Side-chain changes in a minibinder against 3-oxoacyl-ACP reductase

Target, 3-oxoacyl-ACP reductase from Pseudomonadota: MVGSTGNPGQSNYCAAKAGVIGFSKALAKEVASRGITVNVVAPGFIATDMTDVLTDEQKAGILSNVPAGHLGEAKDIAKAVAFLASGDASYITGTTLHVNGGLYMS

Starting binder, 77 residues: SSSEDEELMRKLLKLNRLMNEFVLRIIRGEEEDEEEEEEIREMRRRIIELVHEIVDKFPGVKVIILIVPEYEELPQQ

Predicted starting complex, target first:
Amino acid sequence: MVGSTGNPGQSNYCAAKAGVIGFSKALAKEVASRGITVNVVAPGFIATDMTDVLTDEQKAGILSNVPAGHLGEAKDIAKAVAFLASGDASYITGTTLHVNGGLYMS
Amino acid sequence: SSSEDEELMRKLLKLNRLMNEFVLRIIRGEEEDEEEEEEIREMRRRIIELVHEIVDKFPGVKVIILIVPEYEELPQQ
């Protein structure tokens, strides 16, 4: 049960995530003059060995919140990271790239 | 090269631990007071300092990417 501290589950995580994202923007400003970029990648539900042990019913529950209709894969995250690390992204800093099949917007 | 990679990995792991501690302190900070705010500021300073150490020691590092999942864990049961 949620204690007197409010909502310890997703509410606390949302606050912590916002804090980390805010900090990443400060860090980006701190090191930008050195030609260093700082960005956040925010994965949604990604297939892993742990999701492989879930029943079909459990996976369907997860996917009901994912407009794309399927779990992401490790390669989806890897491609986003590779782009942000590439020279093509050298003017991109202090941002958050959501790689989540539409989960975040709902 | 292997030795340098291991040192960089250790520093990146330390950075990850400090970021996790920072997040946990924010979560536990139910009652914000001046002592709590000062500790959070000091944790931020330590993180920034470590980043400067990494980029000074490893001049090839041009990109820092943080992974911050949309959810804390798999969907709640």
């Amino acid at each position: 049960m949620v204690g007197s501290t409010g909502n310890p589950g997703q509410s606390n995580y949302c606050a912590a995530k916002a804090g980390v994202i805010g900090f990443s923007k400060a860090l980006a400003k701190e090191v930008a003059s050195r030609g260093i970029t700082v960005n956040v990648v925010a994965p949604g539900f990604i297939a892993t060995d742990m999701t492989d042990v879930l029943t079909d019913e459990q996976k369907a529950g997860i996917l009901s919140n994912v407009p794309a209709g399927h779990l992401g894969e490790a390669k989806d995250i890897a491609k986003a990271v590779a782009f942000l690390a590439s020279g093509d992204a050298s003017y991109i800093t202090g941002t958050t790239l959501h790689v989540n099949g539409g989960l975040y917007m709902s | 090269s292997s030795s340098e990679d291991e040192e960089l990995m250790r520093k990146l792991l330390k950075l990850n631990r400090l970021m996790n501690e920072f997040v946990l302190r924010i979560i536990r900070g139910e009652e914000e007071d001046e002592e709590e705010e000062e500790e959070i500021r000091e944790m931020r300073r330590r993180i920034i300092e470590l980043v400067h150490e990494i980029v000074d020691k490893f001049p090839g590092v041009k990109v820092i990417i943080l992974i911050v999942p949309e959810y804390e864990e798999l969907p709640q049961q």

The site comprised a helical face of the target, running from N12 to R34, the edge of a strand from T37 to P43, and neighboring helices and loops. In the starting model, the binder's first and second helices lay against that face, around target V20, F23 and L27. A binder strand paired with the target strand, and the loop after it reached target Y13, K17 and G44. All structures and binding outcomes here were computed, and none was measured. Each step made one or more swaps in the binder and was compared with the working design, the best one up to that point.

The first step was I27A, in the binder's first helix, where the isoleucine had rested against target N12 and A16. The swap was strongly favored by the calculation and entered the working design. Alanine touched target N12 and Y13, binder M19 and F22 gained contact with target V20, and binder V23 reached target Y13. The smaller side chain probably let the whole helix settle closer.

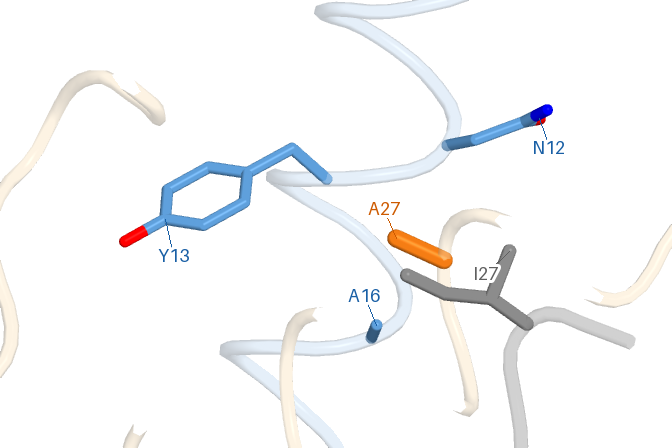
I27A near target N12, Y13 and A16, with the old side chain in gray, the new one in orange and target residues in blue. Throughout, dashed lines are the polar contacts of just the one model drawn; the text goes by what most predictions agree on, which may be fewer bonds.

Step 2 made the swaps R44V/L66F. R44, in the second helix, had lain against target F23, while L66, in the strand, formed backbone hydrogen bonds with target N39 and V41. The pair ranked far worse. Valine still touched target F23, and phenylalanine reached target F23, S24, L27 and V38, but binder V23, L24 and V55 lost contacts. The ring may have crowded the helices, although either swap could have been responsible.

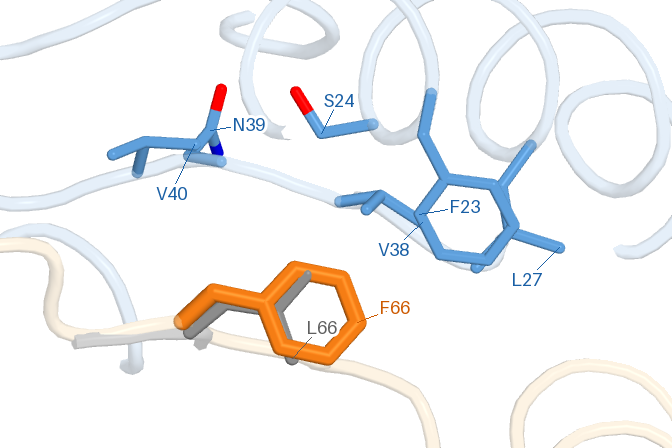
L66F with target F23, S24, L27 and V38 to V40.

Step 3, K62Q/L66A, changed residues that held the target strand through their backbones, K62 at target T37 and L66 at target N39 and V41. This design was predicted to bind more weakly. The strand pairing survived, but binder V55 lost target V31, and binder E70 lost its backbone bond to target Q10. Alanine may have left too little bulk at position 66, though its effect was not separated from that of K62Q.

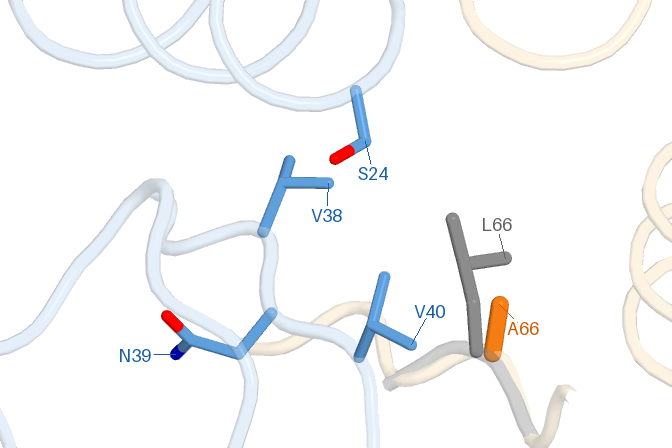
L66A beside target S24, V38, N39 and V40.

In step 4, R44L alone replaced the arginine lying on target F23. The calculation strongly disfavored it. Leucine kept that contact, while binder V23 and V55 lost target K17 and V31, respectively. A hydrophobic side chain was evidently not enough beside this aromatic ring, and the contacts did not explain so large a penalty.

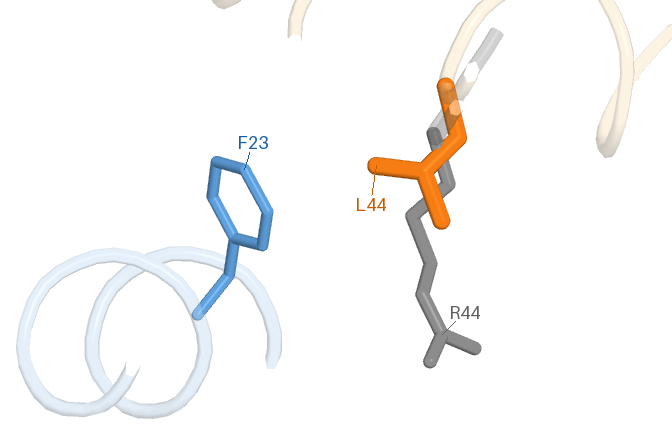
R44L next to target F23.

Step 5 combined M19L/I64M/V68I. M19 had touched target V20 and F23, while in the strand I64 met target I36 and V38, and V68 met target K17 and V40. Together the swaps were predicted to be very damaging. L19 no longer reached target V20 and M64 lost target I36, whereas I68 kept the valine's contacts. These hydrophobic patches may depend on side-chain shape, but no one swap could be blamed.

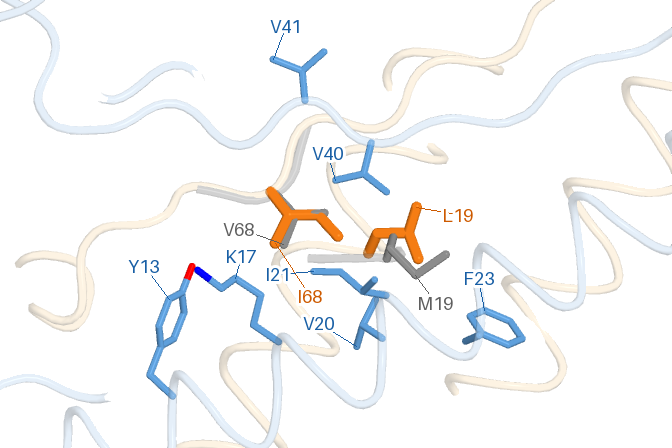
V68I and M19L with target residues including K17, V20, F23 and V40.

Step 6 tested I64Y, at the strand residue that covered target I36 and V38 and bonded through its backbone to target T37 and N39. The design ranked far worse. Tyrosine retained these contacts, yet binder V23, L24 and E70 lost theirs with target K17, Y13 and Q10, respectively. The large ring probably fitted less well than a branched aliphatic chain and disturbed distant parts of the interface.

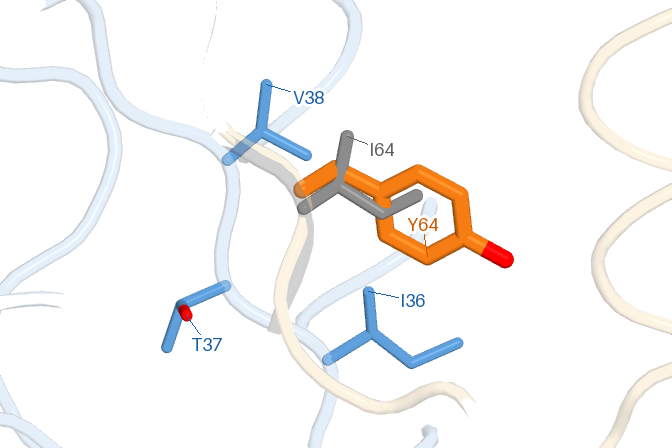
I64Y beside target I36, T37 and V38.

Step 7 introduced I47L/Q77I. I47, in the second helix, had touched target F23, and the terminal Q77 had no steady partner. Weaker binding was predicted. Leucine stayed on target F23 and the new isoleucine reached target I62, so an added hydrophobic contact did not ensure a gain. The contacts gave no clear cause.

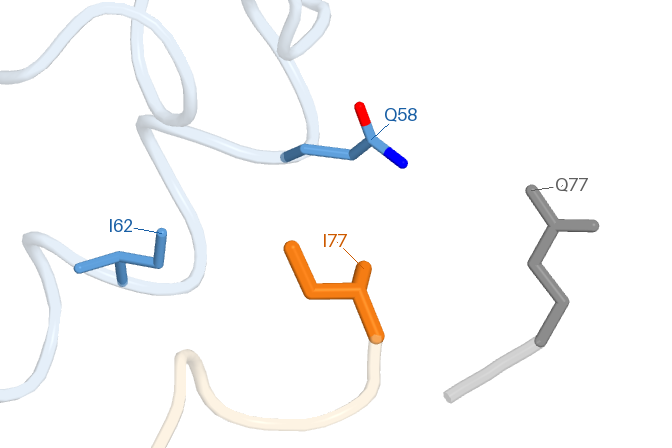
Q77I near target Q58 and I62, with the old binder laid onto the new pose.

The swap in step 8 was V68T, where valine had sat against target K17 and V40 and paired with the backbone of target V41. It was disfavored by the calculation. The binder shifted, and threonine exchanged those contacts for a backbone hydrogen bond to target Y13. Because the side chains are similar in shape, the likely cause was a hydroxyl group placed where nonpolar packing was preferred.

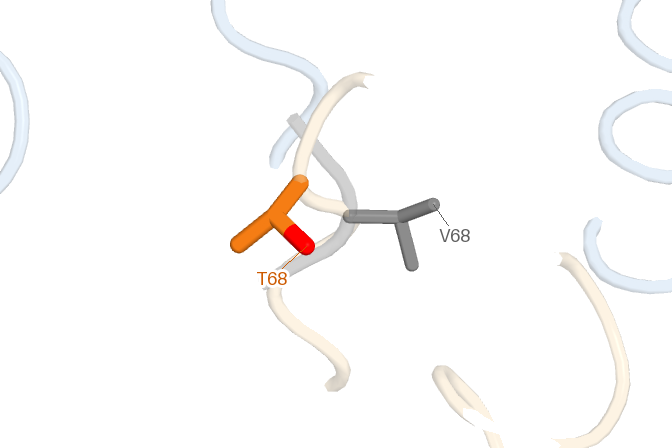
V68T with the old binder laid onto the new pose and no target residue close enough to be drawn.

Step 9 paired I26A/L66I. I26, in the first helix, had touched target A16, and L66 was bonded to the target strand. The pair was predicted to be tolerated, with no clear gain, and was not kept. Alanine only grazed target A16, isoleucine preserved the backbone bonds, and binder F22 lost target F23. Either both swaps mattered little or their effects canceled.

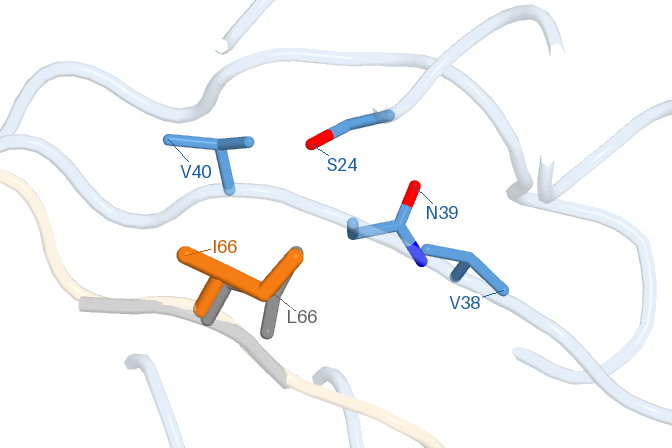
L66I with target S24, V38, N39 and V40.

Step 10, F22L/L66I, joined the same strand swap to a change in the first helix, where F22 lay on target V20 and F23. This combination was predicted to bind more tightly and became the working design. Leucine kept both partners, isoleucine kept the strand pairing, and binder M19 extended to target S24 and L27. Removing the ring may have made room for the methionine, and isoleucine generally suits strands, but neither swap was tested alone.

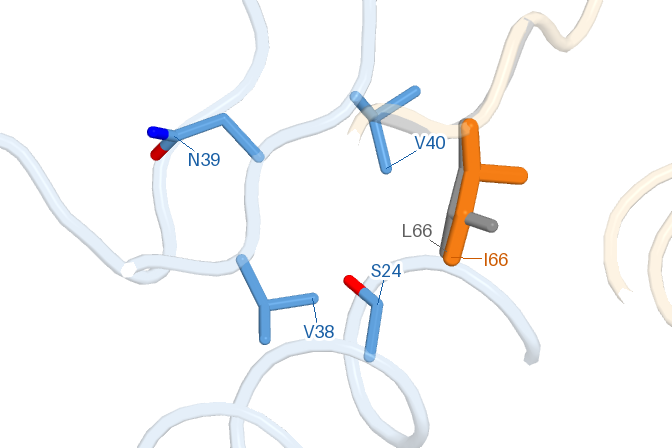
L66I alongside target S24 and V38 to V40.

In step 11, I65N placed a polar amide at a strand position that had contacted target V81, L84 and A85. The ranking was essentially unchanged, and isoleucine was retained. Asparagine made only glancing contact with these residues and target N39, suggesting that this hydrophobic patch contributed little.

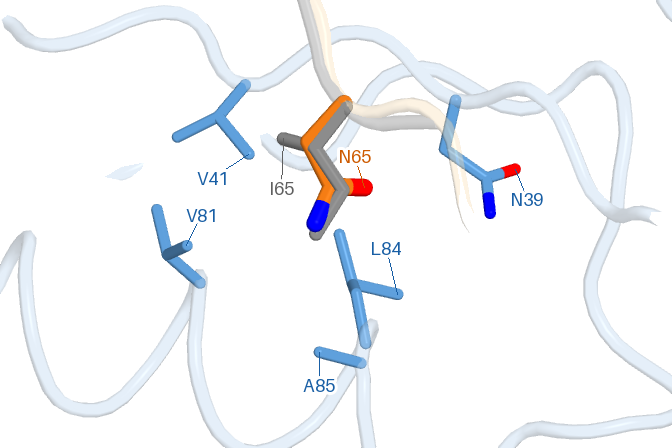
I65N near target N39, V81, L84 and A85.

Step 12 made the swaps V23A/D56E/I67L. V23 had nestled among target Y13, A16, K17 and V20, D56 formed a salt bridge with target R34, and I67 touched target V41 and P43. Much weaker binding was predicted. Alanine kept only target V20, and the salt bridge disappeared. The pose also moved, with L67 taking over the partners of binder V68 and binder V61 replacing K62 at target T37. The strand appeared to have slipped by one residue, an effect that could not be assigned to a single swap.

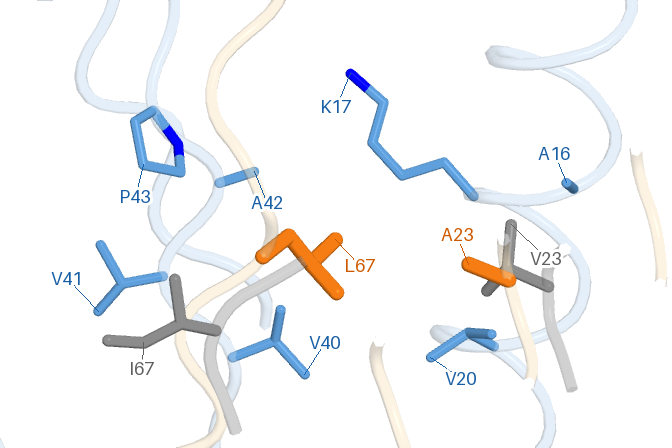
I67L and V23A with target residues including A16, K17, V20 and V40 to P43.

Step 13 combined G29A/H52Y/V63R. The loop residue G29 had no steady target contact, H52 in the second helix was hydrogen-bonded to target E30, and V63 in the strand touched target A85. The set was predicted to be advantageous and was carried forward. Alanine remained off the target, and tyrosine kept a bond to target E30. Arginine retained target A85, reached target S90 and bonded to the backbone of target S86. Its long chain and polar tip plausibly suited this loop, though the gain belonged to the set as a whole.

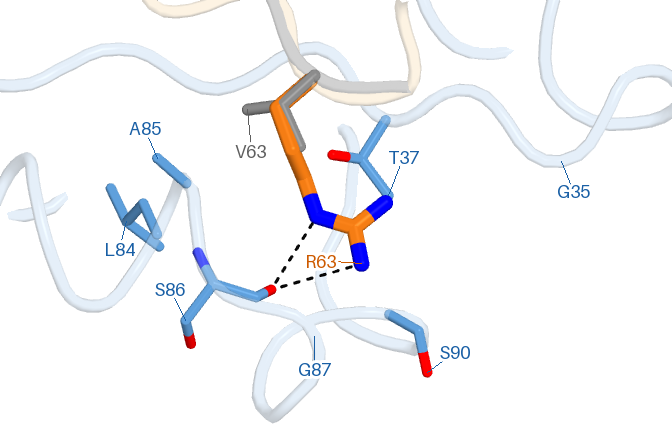
V63R with target residues including A85, S86 and S90.

Step 14 tested E70L in the loop after the strand. The glutamate had formed a salt bridge with target K17, hydrogen bonds with target H98 and N100, and backbone bonds with target Q10 and P43. It also lay against target A42, P43, G44 and L103. The design ranked worse. Leucine rested on target G44, F45, L103 and M105 but made none of the polar interactions, which the new packing apparently could not replace.

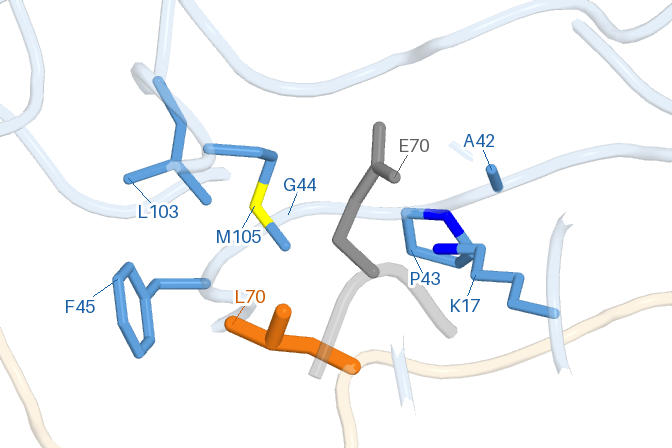
E70L among target K17, G44, F45, L103 and M105.

Step 15 repeated I65N in the updated working design, where isoleucine still touched target V81, L84 and A85. The calculation was again indifferent, and the swap was not adopted. Asparagine kept only target L84, while binder I67 picked up target V81, perhaps compensating in part.

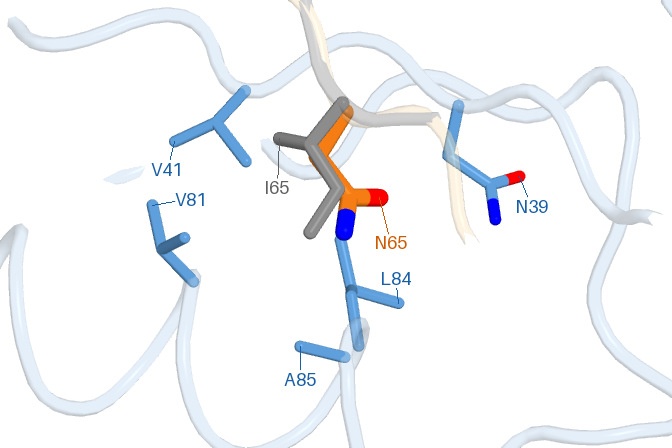
I65N with target N39, V41, V81, L84 and A85.

In step 16, P69V replaced the loop proline whose backbone was hydrogen-bonded to target Y13. It was predicted to be damaging. Valine had no steady partner, and binder E72 also lost target Y13. The rigid proline probably helped hold the loop in a shape that matched the target.

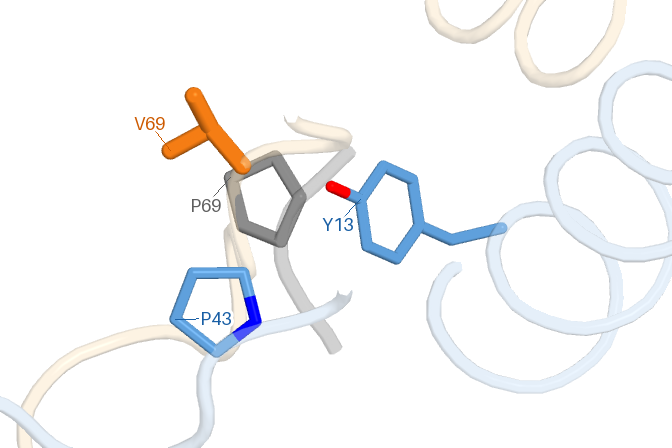
P69V near target Y13 and P43.

Step 17, R44E/E70L, changed both the arginine on target F23 and the glutamate bonded to target K17, H98 and N100. The pair was disfavored by the calculation. E44 still touched target F23, while L70 lay on target K17 and G44 without the polar bonds. Since E70L alone had also ranked worse, it may account for the result, and no need for a positive charge at binder position 44 was established.

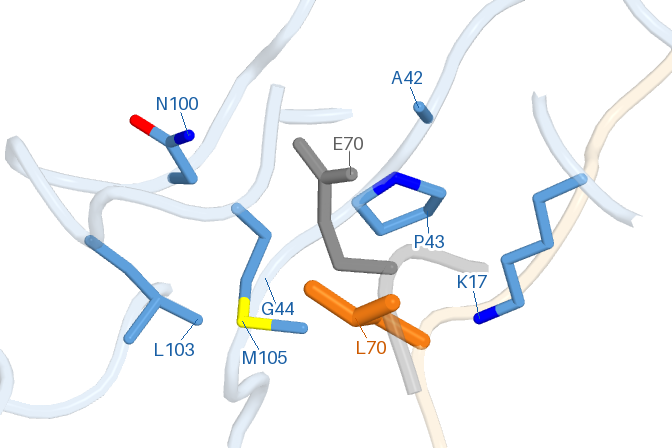
E70L with target residues including K17, G44 and N100.

Step 18 made the swap E70Q, keeping the size of that glutamate but removing the charge that paired with target K17. The design was predicted to bind far more weakly. Glutamine merely brushed target Y13 and P43 to I46, and binder M19, V23 and L24 lost contacts too. Together with E70L, this suggested that the carboxylate itself anchored the loop. The contacts did not show why glutamine fared worse than leucine.

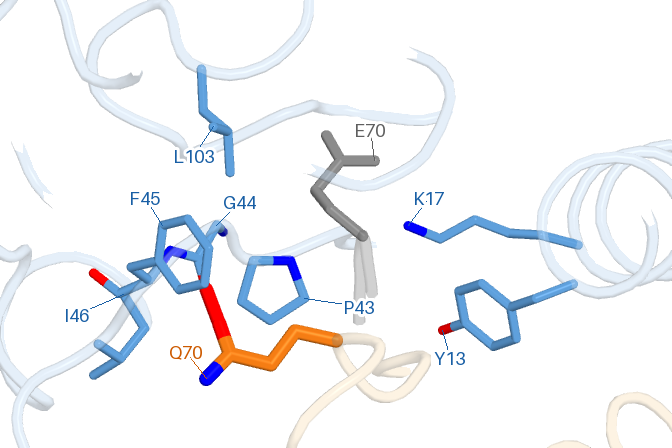
E70Q near target Y13, K17 and P43 to I46.

Step 19 combined K62P/V68T. K62 had paired with the backbone of target T37, and V68 had lain against target K17 and V40. The combination ranked far worse. Proline kept the pairing and threonine stayed bonded to target V41, but the valine's packing was gone, and binder E70 lost target A42, P43 and H98. This again suggested a poor fit for a hydroxyl at position 68, although the proline may have added to the penalty.

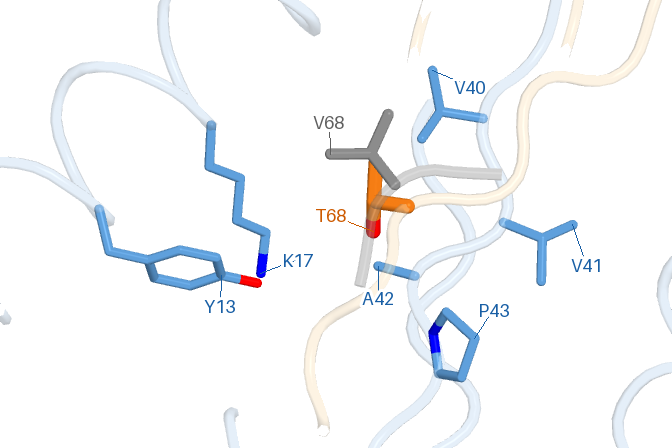
V68T with target residues including K17, V40 and V41.

The best design overall was the one from step 13, carrying F22L/I27A/G29A/H52Y/V63R/L66I. It ranked far better than the start, and its interface was predicted with confidence.

Final binder: SSSEDEELMRKLLKLNRLMNELVLRIARAEEEDEEEEEEIREMRRRIIELVYEIVDKFPGVKRIIIIVPEYEELPQQ

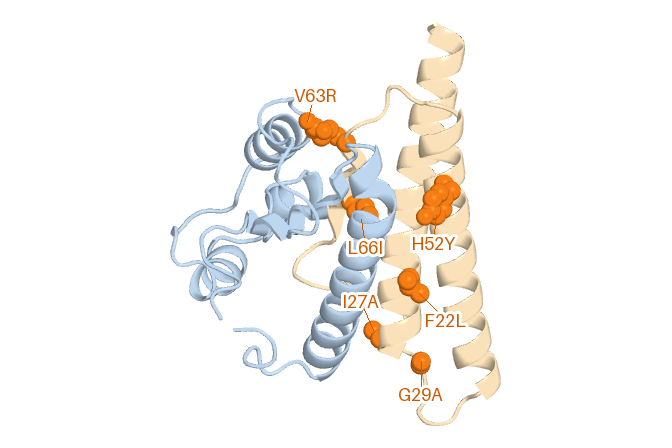
The final complex, with the target in pale blue, the binder in pale orange and side chains that differ from the start as orange spheres.

Against this target, the predictions favored a binder strand paired with target T37 to V41, with branched hydrophobic side chains at binder positions 64 and 68 and a loop carrying P69 and E70. Glutamate at 70, facing target K17, H98 and N100, was preferred over both neutral replacements. On the helical face, the clearest gain came from a small residue at binder position 27, beside target N12. Binder M19, L22 and V23 covered target V20 and its neighbors, R44, I47 and I48 surrounded target F23, and Y52 and D56 made polar bonds to target E30 and R34. Binder L22, A29, Y52, R63 and I66 were supported only in combination, while position 65 accepted either isoleucine or asparagine.

The predictions argued against restoring isoleucine at binder position 27, and against leucine at 44, tyrosine at 64, threonine at 68, valine at 69 and loss of the charge at 70. Designs with phenylalanine or alanine at 66 also ranked worse, though each carried another swap. Overall, the calculation favored close fit and an intact polar anchor over simply adding hydrophobic contact.